# An antibody Fv against N-acetylglutamate synthase

The binder covers a face of neighbouring strands on N-acetylglutamate synthase, along with the loops that border it. Small polar and hydrophobic side chains mix with charged ones across this surface. All structures and outcomes here are predictions from modelled interfaces, not measurements.

Target sequence: MSRSLDGLVLAPVADQAPGQVGTRTRFTYHERDGEVWAEYAGGDVVRGHLVGTREGDRLDFRYVQLKQDGTTSSGHCVSAVVVLSDGRVRLEESWEWESQTGSGTSVVEQVTEHSP

Starting binder: VH: QVQLVQSGAEVKKPGASVKVSCKASGYTYIIKIMNWVRQAPGQGLEWMGWINEVFGSADYAQKVQGRVTMTADTSTSTAYMDLRSLRSDDTAVYYCARQLFRENHKLMDVWGQGTTVTVSS VL: DIVMTQTPLSLSVTPGQPASISCKSSQSLVNSDGNNLLYWYLQKPGQPPQLLIYEASNRASGVPDRFSGSGSGTDFTLKISRVEAEDVGIYYCMQDLQLPFTFGQGTKVEIK

This is the structural model for those sequences.
Amino acid sequence: MSRSLDGLVLAPVADQAPGQVGTRTRFTYHERDGEVWAEYAGGDVVRGHLVGTREGDRLDFRYVQLKQDGTTSSGHCVSAVVVLSDGRVRLEESWEWESQTGSGTSVVEQVTEHSP
Amino acid sequence: QVQLVQSGAEVKKPGASVKVSCKASGYTYIIKIMNWVRQAPGQGLEWMGWINEVFGSADYAQKVQGRVTMTADTSTSTAYMDLRSLRSDDTAVYYCARQLFRENHKLMDVWGQGTTVTVSS
Amino acid sequence: DIVMTQTPLSLSVTPGQPASISCKSSQSLVNSDGNNLLYWYLQKPGQPPQLLIYEASNRASGVPDRFSGSGSGTDFTLKISRVEAEDVGIYYCMQDLQLPFTFGQGTKVEIK
């Protein structure tokens, strides 16, 4: 059964090398009728946005971000939606830059809501 | 458990090509990148490059740039490394290696058994 | 490219004695989260490499506690508190902070 991403907050897990998004970045996901988008910020990212589609447990989206040094970057990401044994959502991401050369992977997971 | 099984040993002449396969099995949550690392006899480990299976794009070490092509067939869960214009110094054991997400980290701790490629005239 | 330099290149150890291997990188291995992206592998004779230590100081699952890693920035150390016969092989440090991934030259550990 597909888990909705709408309203979920996700964060990268530690040790995202090689990568450009640290564990302080937070993604707020939205989903409606197979449309997916998110806003993100934190760490080196001042402001980021992604938009794309979902088909089953596969996301396909483009992203753009403004970094602390004033530069921008953009890319294409395909993610697998995984529901962990504790019920949290994980996105296993494969990405390729479009604004520059390079590709890689990353993992983001739903942030636990029961922090004191 | 993820396992990587590679194709068998090869003996080649200089100027020929070799294509090594690496089949992945026993996985559910695999990052879609496969690394290739080689080791010449009595020498250390040398990263050759990787293939991003989602986009079909690869990054190669400068030393082999222009002679290597890495590809993947997702329908069979098999990655390939094709090394052309072989020279005697390409004699090595070739490993595929894949990262798993464990302990909140991407750990390159799944390696194939290695494929011995011997280039001799 | 990040150059990884190991010392010594060969080490002959009496069983039960400690061993220490140094790895020095040509630039800092600290990522944006403050983690040191330095790994230690053991390659036993006839086998592929196996992961011992990740992120400088964390033992991989199933690795005996006689193995420990330390260091930060550009200087890292692997220690074996009591060398056993099964520890024979070649030890490599490796970085994955940036492409290309690079290994040290290796340190061969033998029992004398």

HC and LC mark the binder's heavy and light chains, numbered sequentially along each chain. Each candidate is built on and compared with the reference, the best design so far.

## The strand face and its bordering loops

How do HC Phe55→Met, Ser57→Lys and Lys106→Phe affect recognition? In CDR-H2, Phe55 lies against target His76, Cys77, Val78, Ser94, Trp95 and Glu96, while Ser57 hydrogen-bonds to that glutamate. In CDR-H3, Lys106 hydrogen-bonds to target Thr105 and the Ala17 backbone.

Predicted recognition improves, and this candidate becomes the reference. HC Met55 keeps most of the old contacts, HC Lys57 forms a salt bridge with target Glu96, and HC Phe106 spans target Ala14 to Gln16 and Thr105 to Val107. That broad packing may help, though no substitution is tested alone.

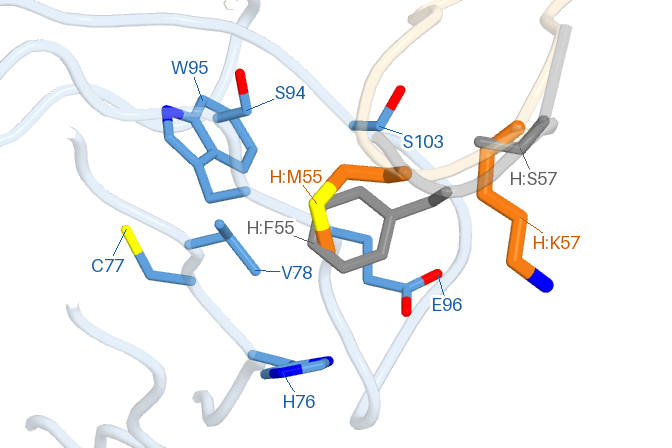
HC Phe55→Met and Ser57→Lys near target His76, Trp95 and Glu96, with old side chains gray, new ones orange and target residues blue. Only one of the repeated predictions is pictured each time, with dashes for its possible hydrogen bonds; the discussion ignores those that don't recur across predictions.

Do HC Trp50→Pro, LC Ser32→Thr and LC Asp33→Glu compromise binding? HC Trp50 rests on target Gln16 and Ala17. In CDR-L1, Ser32 grazes target Gln20 and Gly22, and Asp33 hydrogen-bonds to target Thr23.

Yes, predicted binding is severely compromised. No reliable pose emerges, so contacts cannot explain why. Replacing a large ring with proline could disturb both packing and backbone shape.

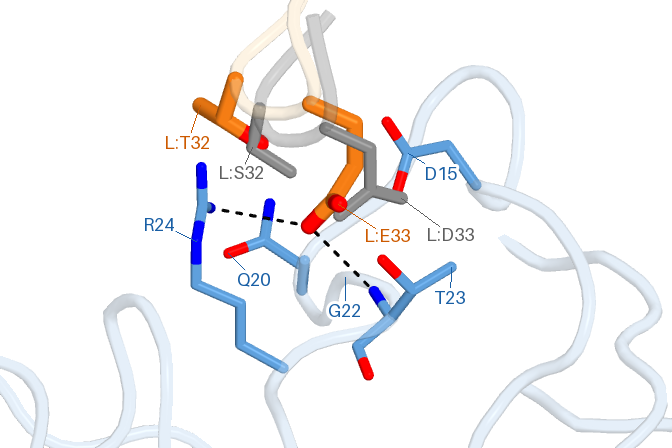
LC Asp33→Glu and Ser32→Thr near target Gln20, Gly22 and Thr23.

Are HC Met55→Phe, Lys57→Val and Gln99→Leu a help, a hindrance or neither? HC Met55 covers the patch around target Trp95, HC Lys57 pairs with target Glu96, and Gln99 in CDR-H3 hydrogen-bonds to target Gln16.

A predicted help, and all three carry forward. HC Phe55 regains target Cys77, HC Val57 meets target Ser103, and HC Leu99 lies against target Gln16. HC Asn52 also gains a hydrogen bond to target Ser94. Together, these gains appear to outweigh the lost polar contacts.

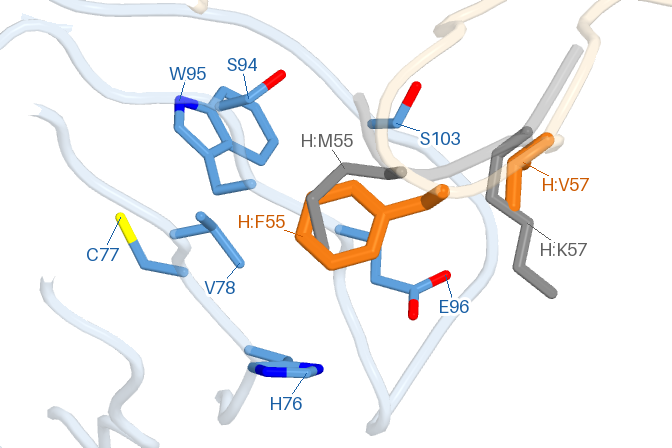
HC Met55→Phe and Lys57→Val near target Cys77, Glu96 and Ser103.

## The CDR1 loops and the aromatic contacts

Do HC Ile31→Val, HC Phe106→Tyr and LC Asp33→Pro improve binding? Ile31 in CDR-H1 touches target Glu92 and Thr105, HC Phe106 reaches from target Ala14 across to Val107, and LC Asp33 bonds to target Thr23.

No, predicted binding is far worse, and the binder cannot be placed with confidence. The added hydroxyl may fit poorly, or proline may distort CDR-L1.

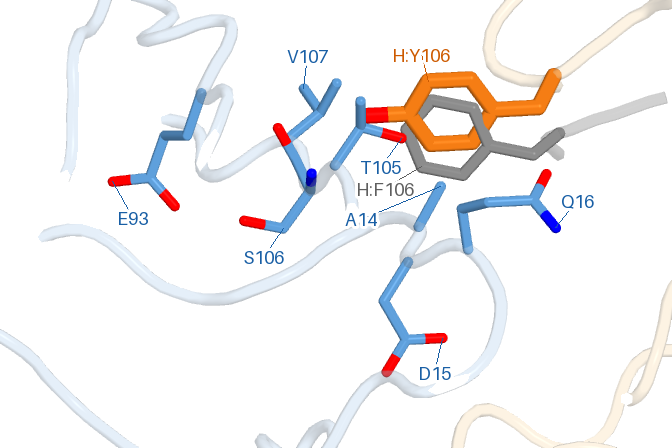
HC Phe106→Tyr near target Ala14, Gln16, Thr105 and Val107.

Would a candidate with HC Ile31→Asn, HC Phe55→Met and LC Asp33→Phe bind less well? The outgoing residues contact target Glu92 and Thr105, the Trp95 patch, and Thr23, respectively.

No, it is expected to bind about as well, and the reference stays. HC Asn31 only brushes target Thr105, while LC Phe33 spreads over target Pro12 to Ala14, Gly22 and Thr23. New packing may offset the losses, which suggests that the aspartate's hydrogen bonds are replaceable.

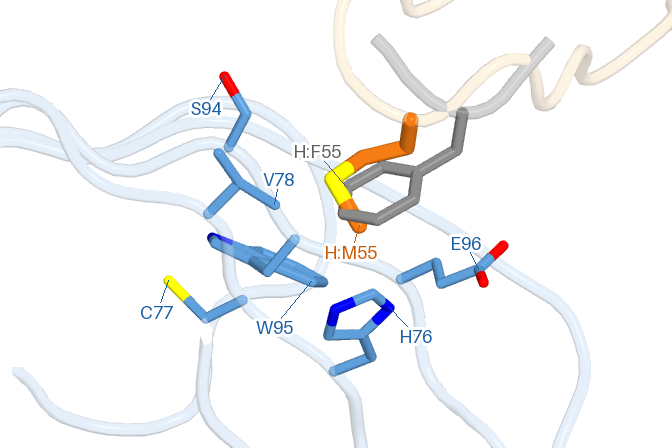
HC Phe55→Met near target His76, Val78 and Trp95.

Do HC Ile31→Ser, Phe55→Leu and Phe101→Ile reduce the binder's hold? The first two positions cover target Glu92, Thr105 and the Trp95 patch. Phe101 in CDR-H3 contacts target Val13, Ala14, Arg90 and Val107.

Yes, the modelled hold is reduced. HC Ser31 has no lasting contact, HC Leu55 keeps only target Val78, Ser94 and Trp95, and HC Ile101 only target Val107. The smaller side chains probably cover too little surface.

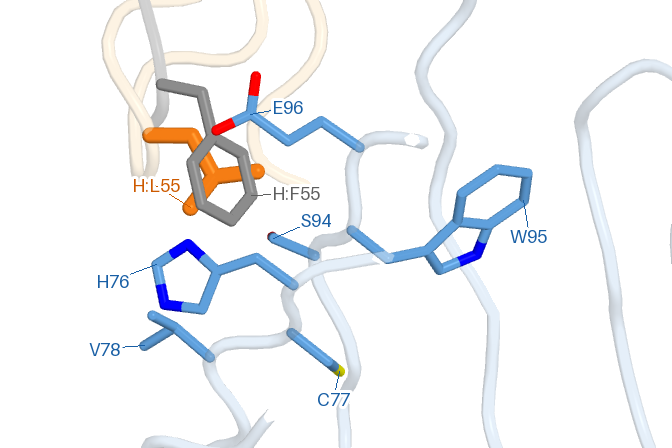
HC Phe55→Leu near target His76, Ser94 and Trp95.

What happens to recognition with HC Asn104→Phe, HC Phe106→Thr and LC Leu99→Phe? HC Asn104 skims target Val13, Ala14, Arg90 and Glu109, and HC Phe106 packs around target Gln16 and Thr105. Leu99 in CDR-L3 has no stable target contact.

Predicted recognition suffers greatly, leaving no dependable pose. Losing the HC Phe106 ring is a plausible cause, but so is the added bulk elsewhere.

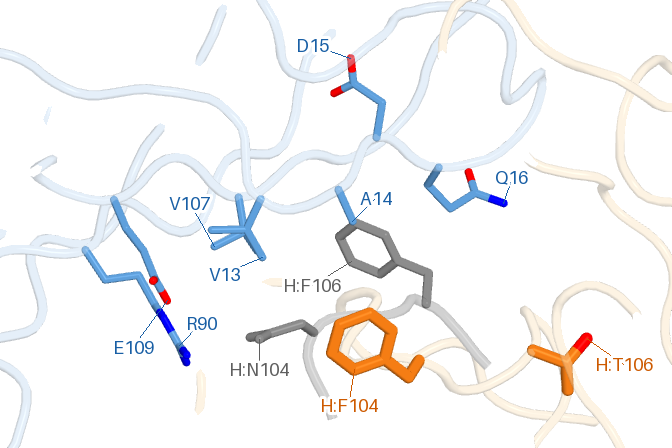
HC Phe106→Thr and Asn104→Phe, laid onto the reference pose near target Ala14, Arg90 and Val107.

Is binding compromised by HC Tyr29→Phe, HC Ile33→Phe and LC Asp33→Ser? The two CDR-H1 residues touch target Glu92 and Thr105, respectively, and LC Asp33 bonds to target Thr23.

Yes, computed binding weakens. HC Phe29 scarcely reaches target Glu92, HC Phe33 covers target Gly104 and Thr105, and LC Ser33 bonds to target Asp15. HC Asn52 loses its hydrogen bond to the target Gly104 backbone, perhaps crowded by the new ring.

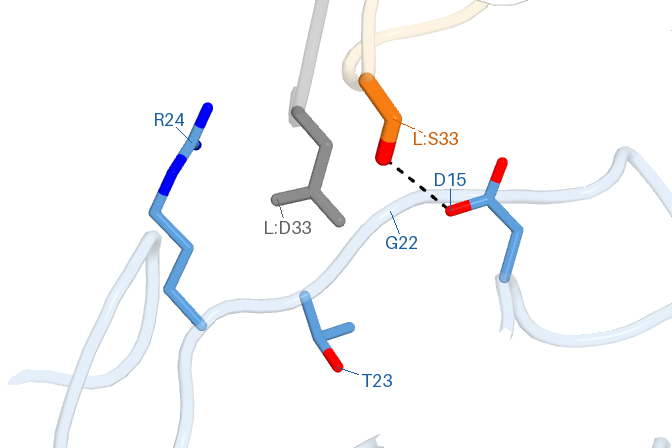
LC Asp33→Ser near target Asp15 and Thr23.

Does HC Tyr29→Ser alone help, hinder or do neither? The tyrosine leans on target Glu92.

It helps in the prediction, and this candidate becomes the reference. HC Ser29 hardly touches target Glu92, HC Val54 loses target Val78, and LC Asp33 sits near the like-charged target Asp15. These contacts do not explain the gain.

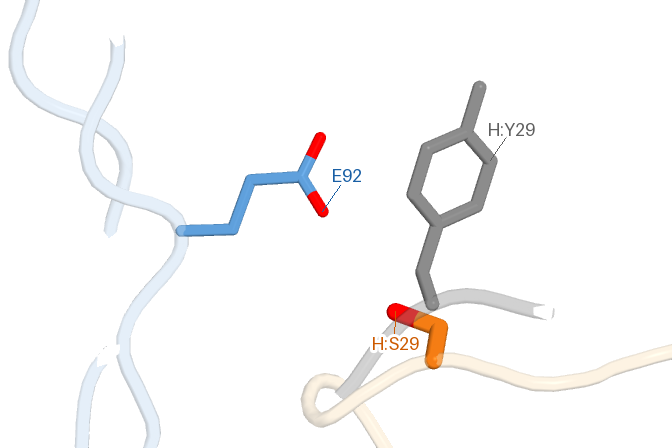
HC Tyr29→Ser beside target Glu92.

## CDR-H2 and the CDR-L3 edge

Does HC Phe55→Lys make the binder bind better? The ring currently covers target His76, Val78, Ser94, Trp95 and Glu96.

No, it is predicted to bind worse. Lysine gains a hydrogen bond to target His76 and a salt bridge to Glu96 but loses Val78. Those bonds probably do not repay the lost ring packing and the cost of drawing a charge out of water.

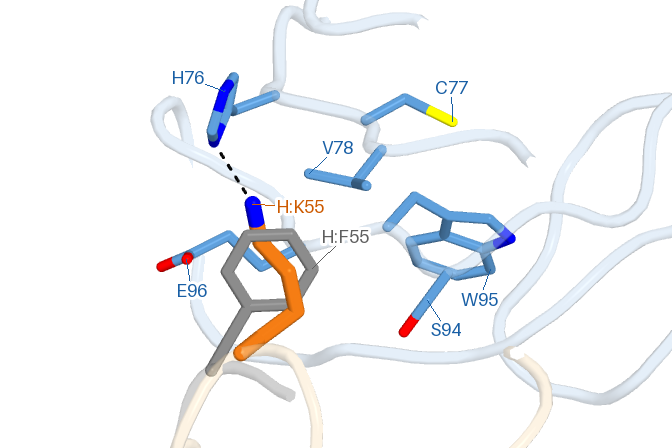
HC Phe55→Lys near target His76, Val78 and Glu96.

Would the LC Asp96→Tyr candidate bind less well? This CDR-L3 aspartate makes no consistent target contact.

No, it is expected to bind about as well, and the substitution is not kept. LC Tyr96 reaches target Ala17, and LC Phe101 meets target Pro18. These peripheral contacts seem to add little.

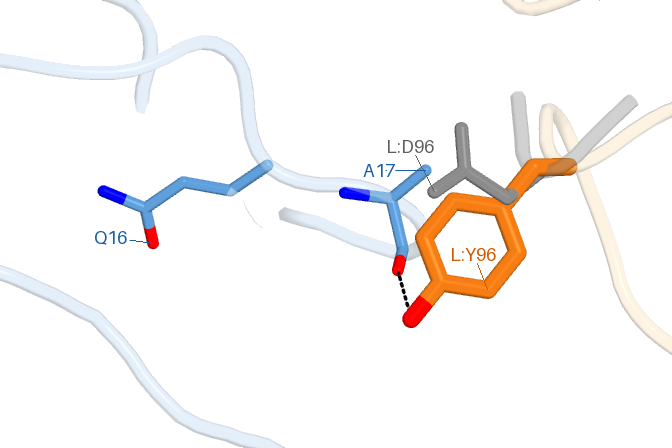
LC Asp96→Tyr near target Gln16 and Ala17.

Does HC Phe55→Leu on its own loosen the hold? The phenylalanine spans target His76, Val78 and Ser94 to Glu96.

Yes, the predicted hold loosens. Leucine misses target His76, and HC Ile30 loses target Val78 and Ala80. Hydrophobicity alone seems insufficient here, with reach and shape likely mattering too.

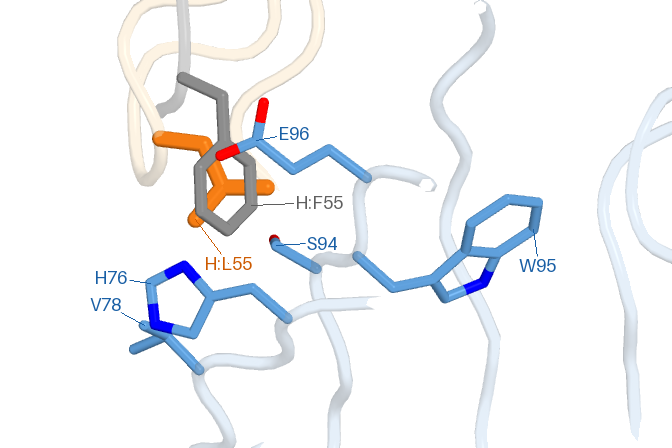
HC Phe55→Leu near target His76, Val78 and Trp95.

## The heavy-chain loops across the strands

How does recognition respond to HC Ser29→Gly, HC Ile31→Glu and LC Phe101→Val? HC Ser29 grazes target Glu92, HC Ile31 contacts target Glu92 and Thr105, and LC Phe101 has no persistent target partner.

Predicted recognition suffers badly. HC Glu31 loses the isoleucine's contacts, while contacts at the other two positions are unchanged. Repulsion from target Glu92 is plausible, although glycine and valine could also unsettle the binder's own structure.

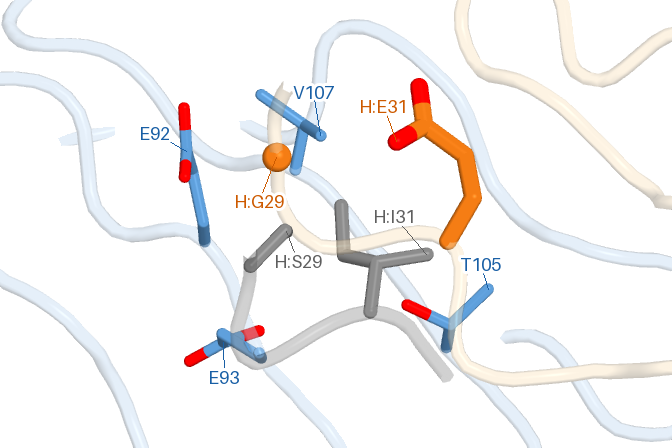
HC Ile31→Glu and Ser29→Gly near target Glu92 and Thr105.

Do HC Phe55→Met, Leu99→Glu and Asn104→Gly compromise binding? HC Phe55 covers the target's Trp95 patch, HC Leu99 brushes target Thr105, and HC Asn104 skims the area around target Ala14 and Arg90.

Yes, modelled binding falls steeply. HC Met55 keeps the same partners, while HC Glu99 and Gly104 just reach target Gln16 and Ala14, respectively. Since earlier candidates tolerate the methionine, the new charge or added flexibility in CDR-H3 is the likelier cause.

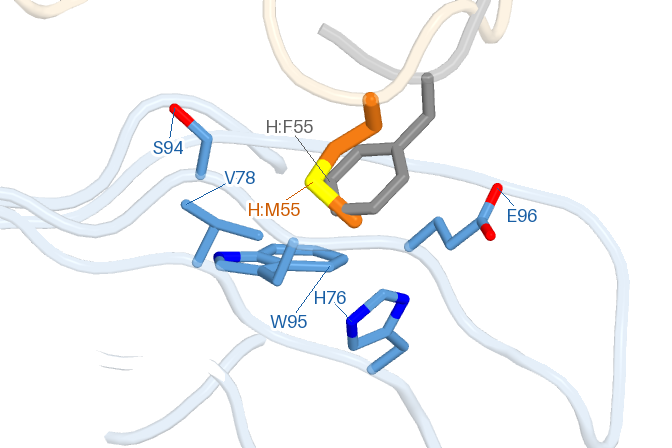
HC Phe55→Met near target His76, Ser94 and Glu96.

What is the verdict on HC Ile30→Arg, Ile33→Gln and Phe55→Asn: help, hindrance or neither? Ile30 in CDR-H1 lies on target Val78, Ala80, Glu92 and Glu93. The other two contact target Thr105 and the Trp95 patch, respectively.

A large predicted hindrance, with no trustworthy pose to inspect. Making three hydrophobic contacts polar at once probably removes too much packing.

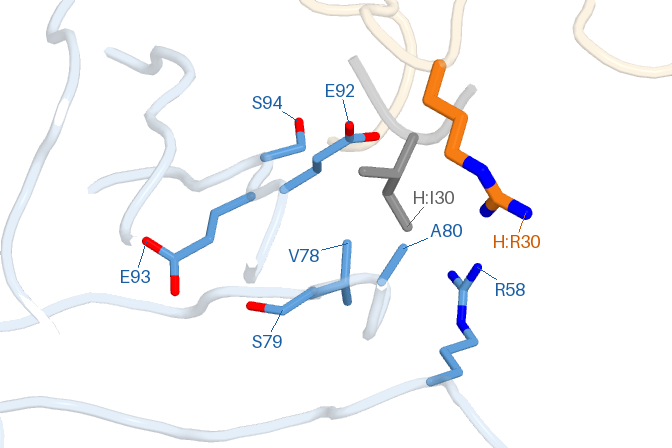
HC Ile30→Arg, laid onto the reference pose near target Arg58, Val78, Ala80 and Glu92.

## The whole interface

The best design is the HC Tyr29→Ser candidate, which also carries HC Ser57→Val, Gln99→Leu and Lys106→Phe relative to the start. It is predicted to bind far better than the start, and its interface is modelled with confidence.

Final binder: VH: QVQLVQSGAEVKKPGASVKVSCKASGYTSIIKIMNWVRQAPGQGLEWMGWINEVFGVADYAQKVQGRVTMTADTSTSTAYMDLRSLRSDDTAVYYCARLLFRENHFLMDVWGQGTTVTVSS VL: DIVMTQTPLSLSVTPGQPASISCKSSQSLVNSDGNNLLYWYLQKPGQPPQLLIYEASNRASGVPDRFSGSGSGTDFTLKISRVEAEDVGIYYCMQDLQLPFTFGQGTKVEIK

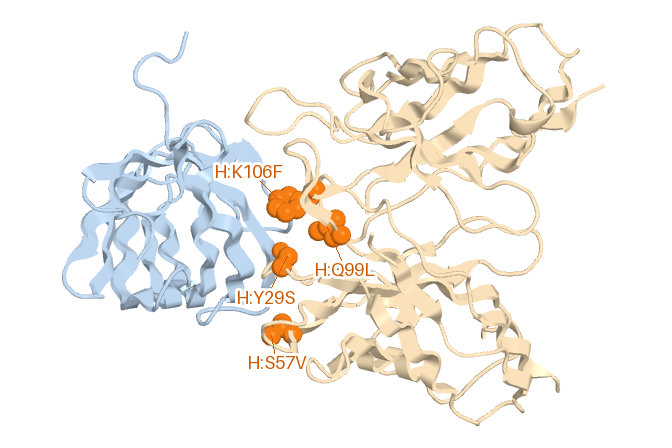
The final complex, with the target pale blue, the binder pale orange and side chains that differ from the start as orange spheres.

The predictions favor broad hydrophobic packing by the heavy chain: Phe55 over target His76, Val78 and Trp95, Phe101 on target Val13, Arg90 and Val107, and Phe106 between the target's Gln16 loop and Thr105 strand. Of these, only HC Phe55 is tested alone, and it outperforms leucine and lysine.

Around those rings, the favored design keeps HC Ile30, Ile31, Ile33 and Val57 on the strands and HC Trp50 on target Ala17. HC Asn52 hydrogen-bonds to target Ser94 and Gly104, and LC Asp33 to target Thr23. At HC position 29, serine is preferred to tyrosine.

The predictions discourage trading the HC Phe55 ring for a salt bridge. Less certainly, because the substitutions come in groups, they also discourage acidic residues at HC positions 31 and 99, proline at contact sites, and replacing HC Phe101 or Phe106.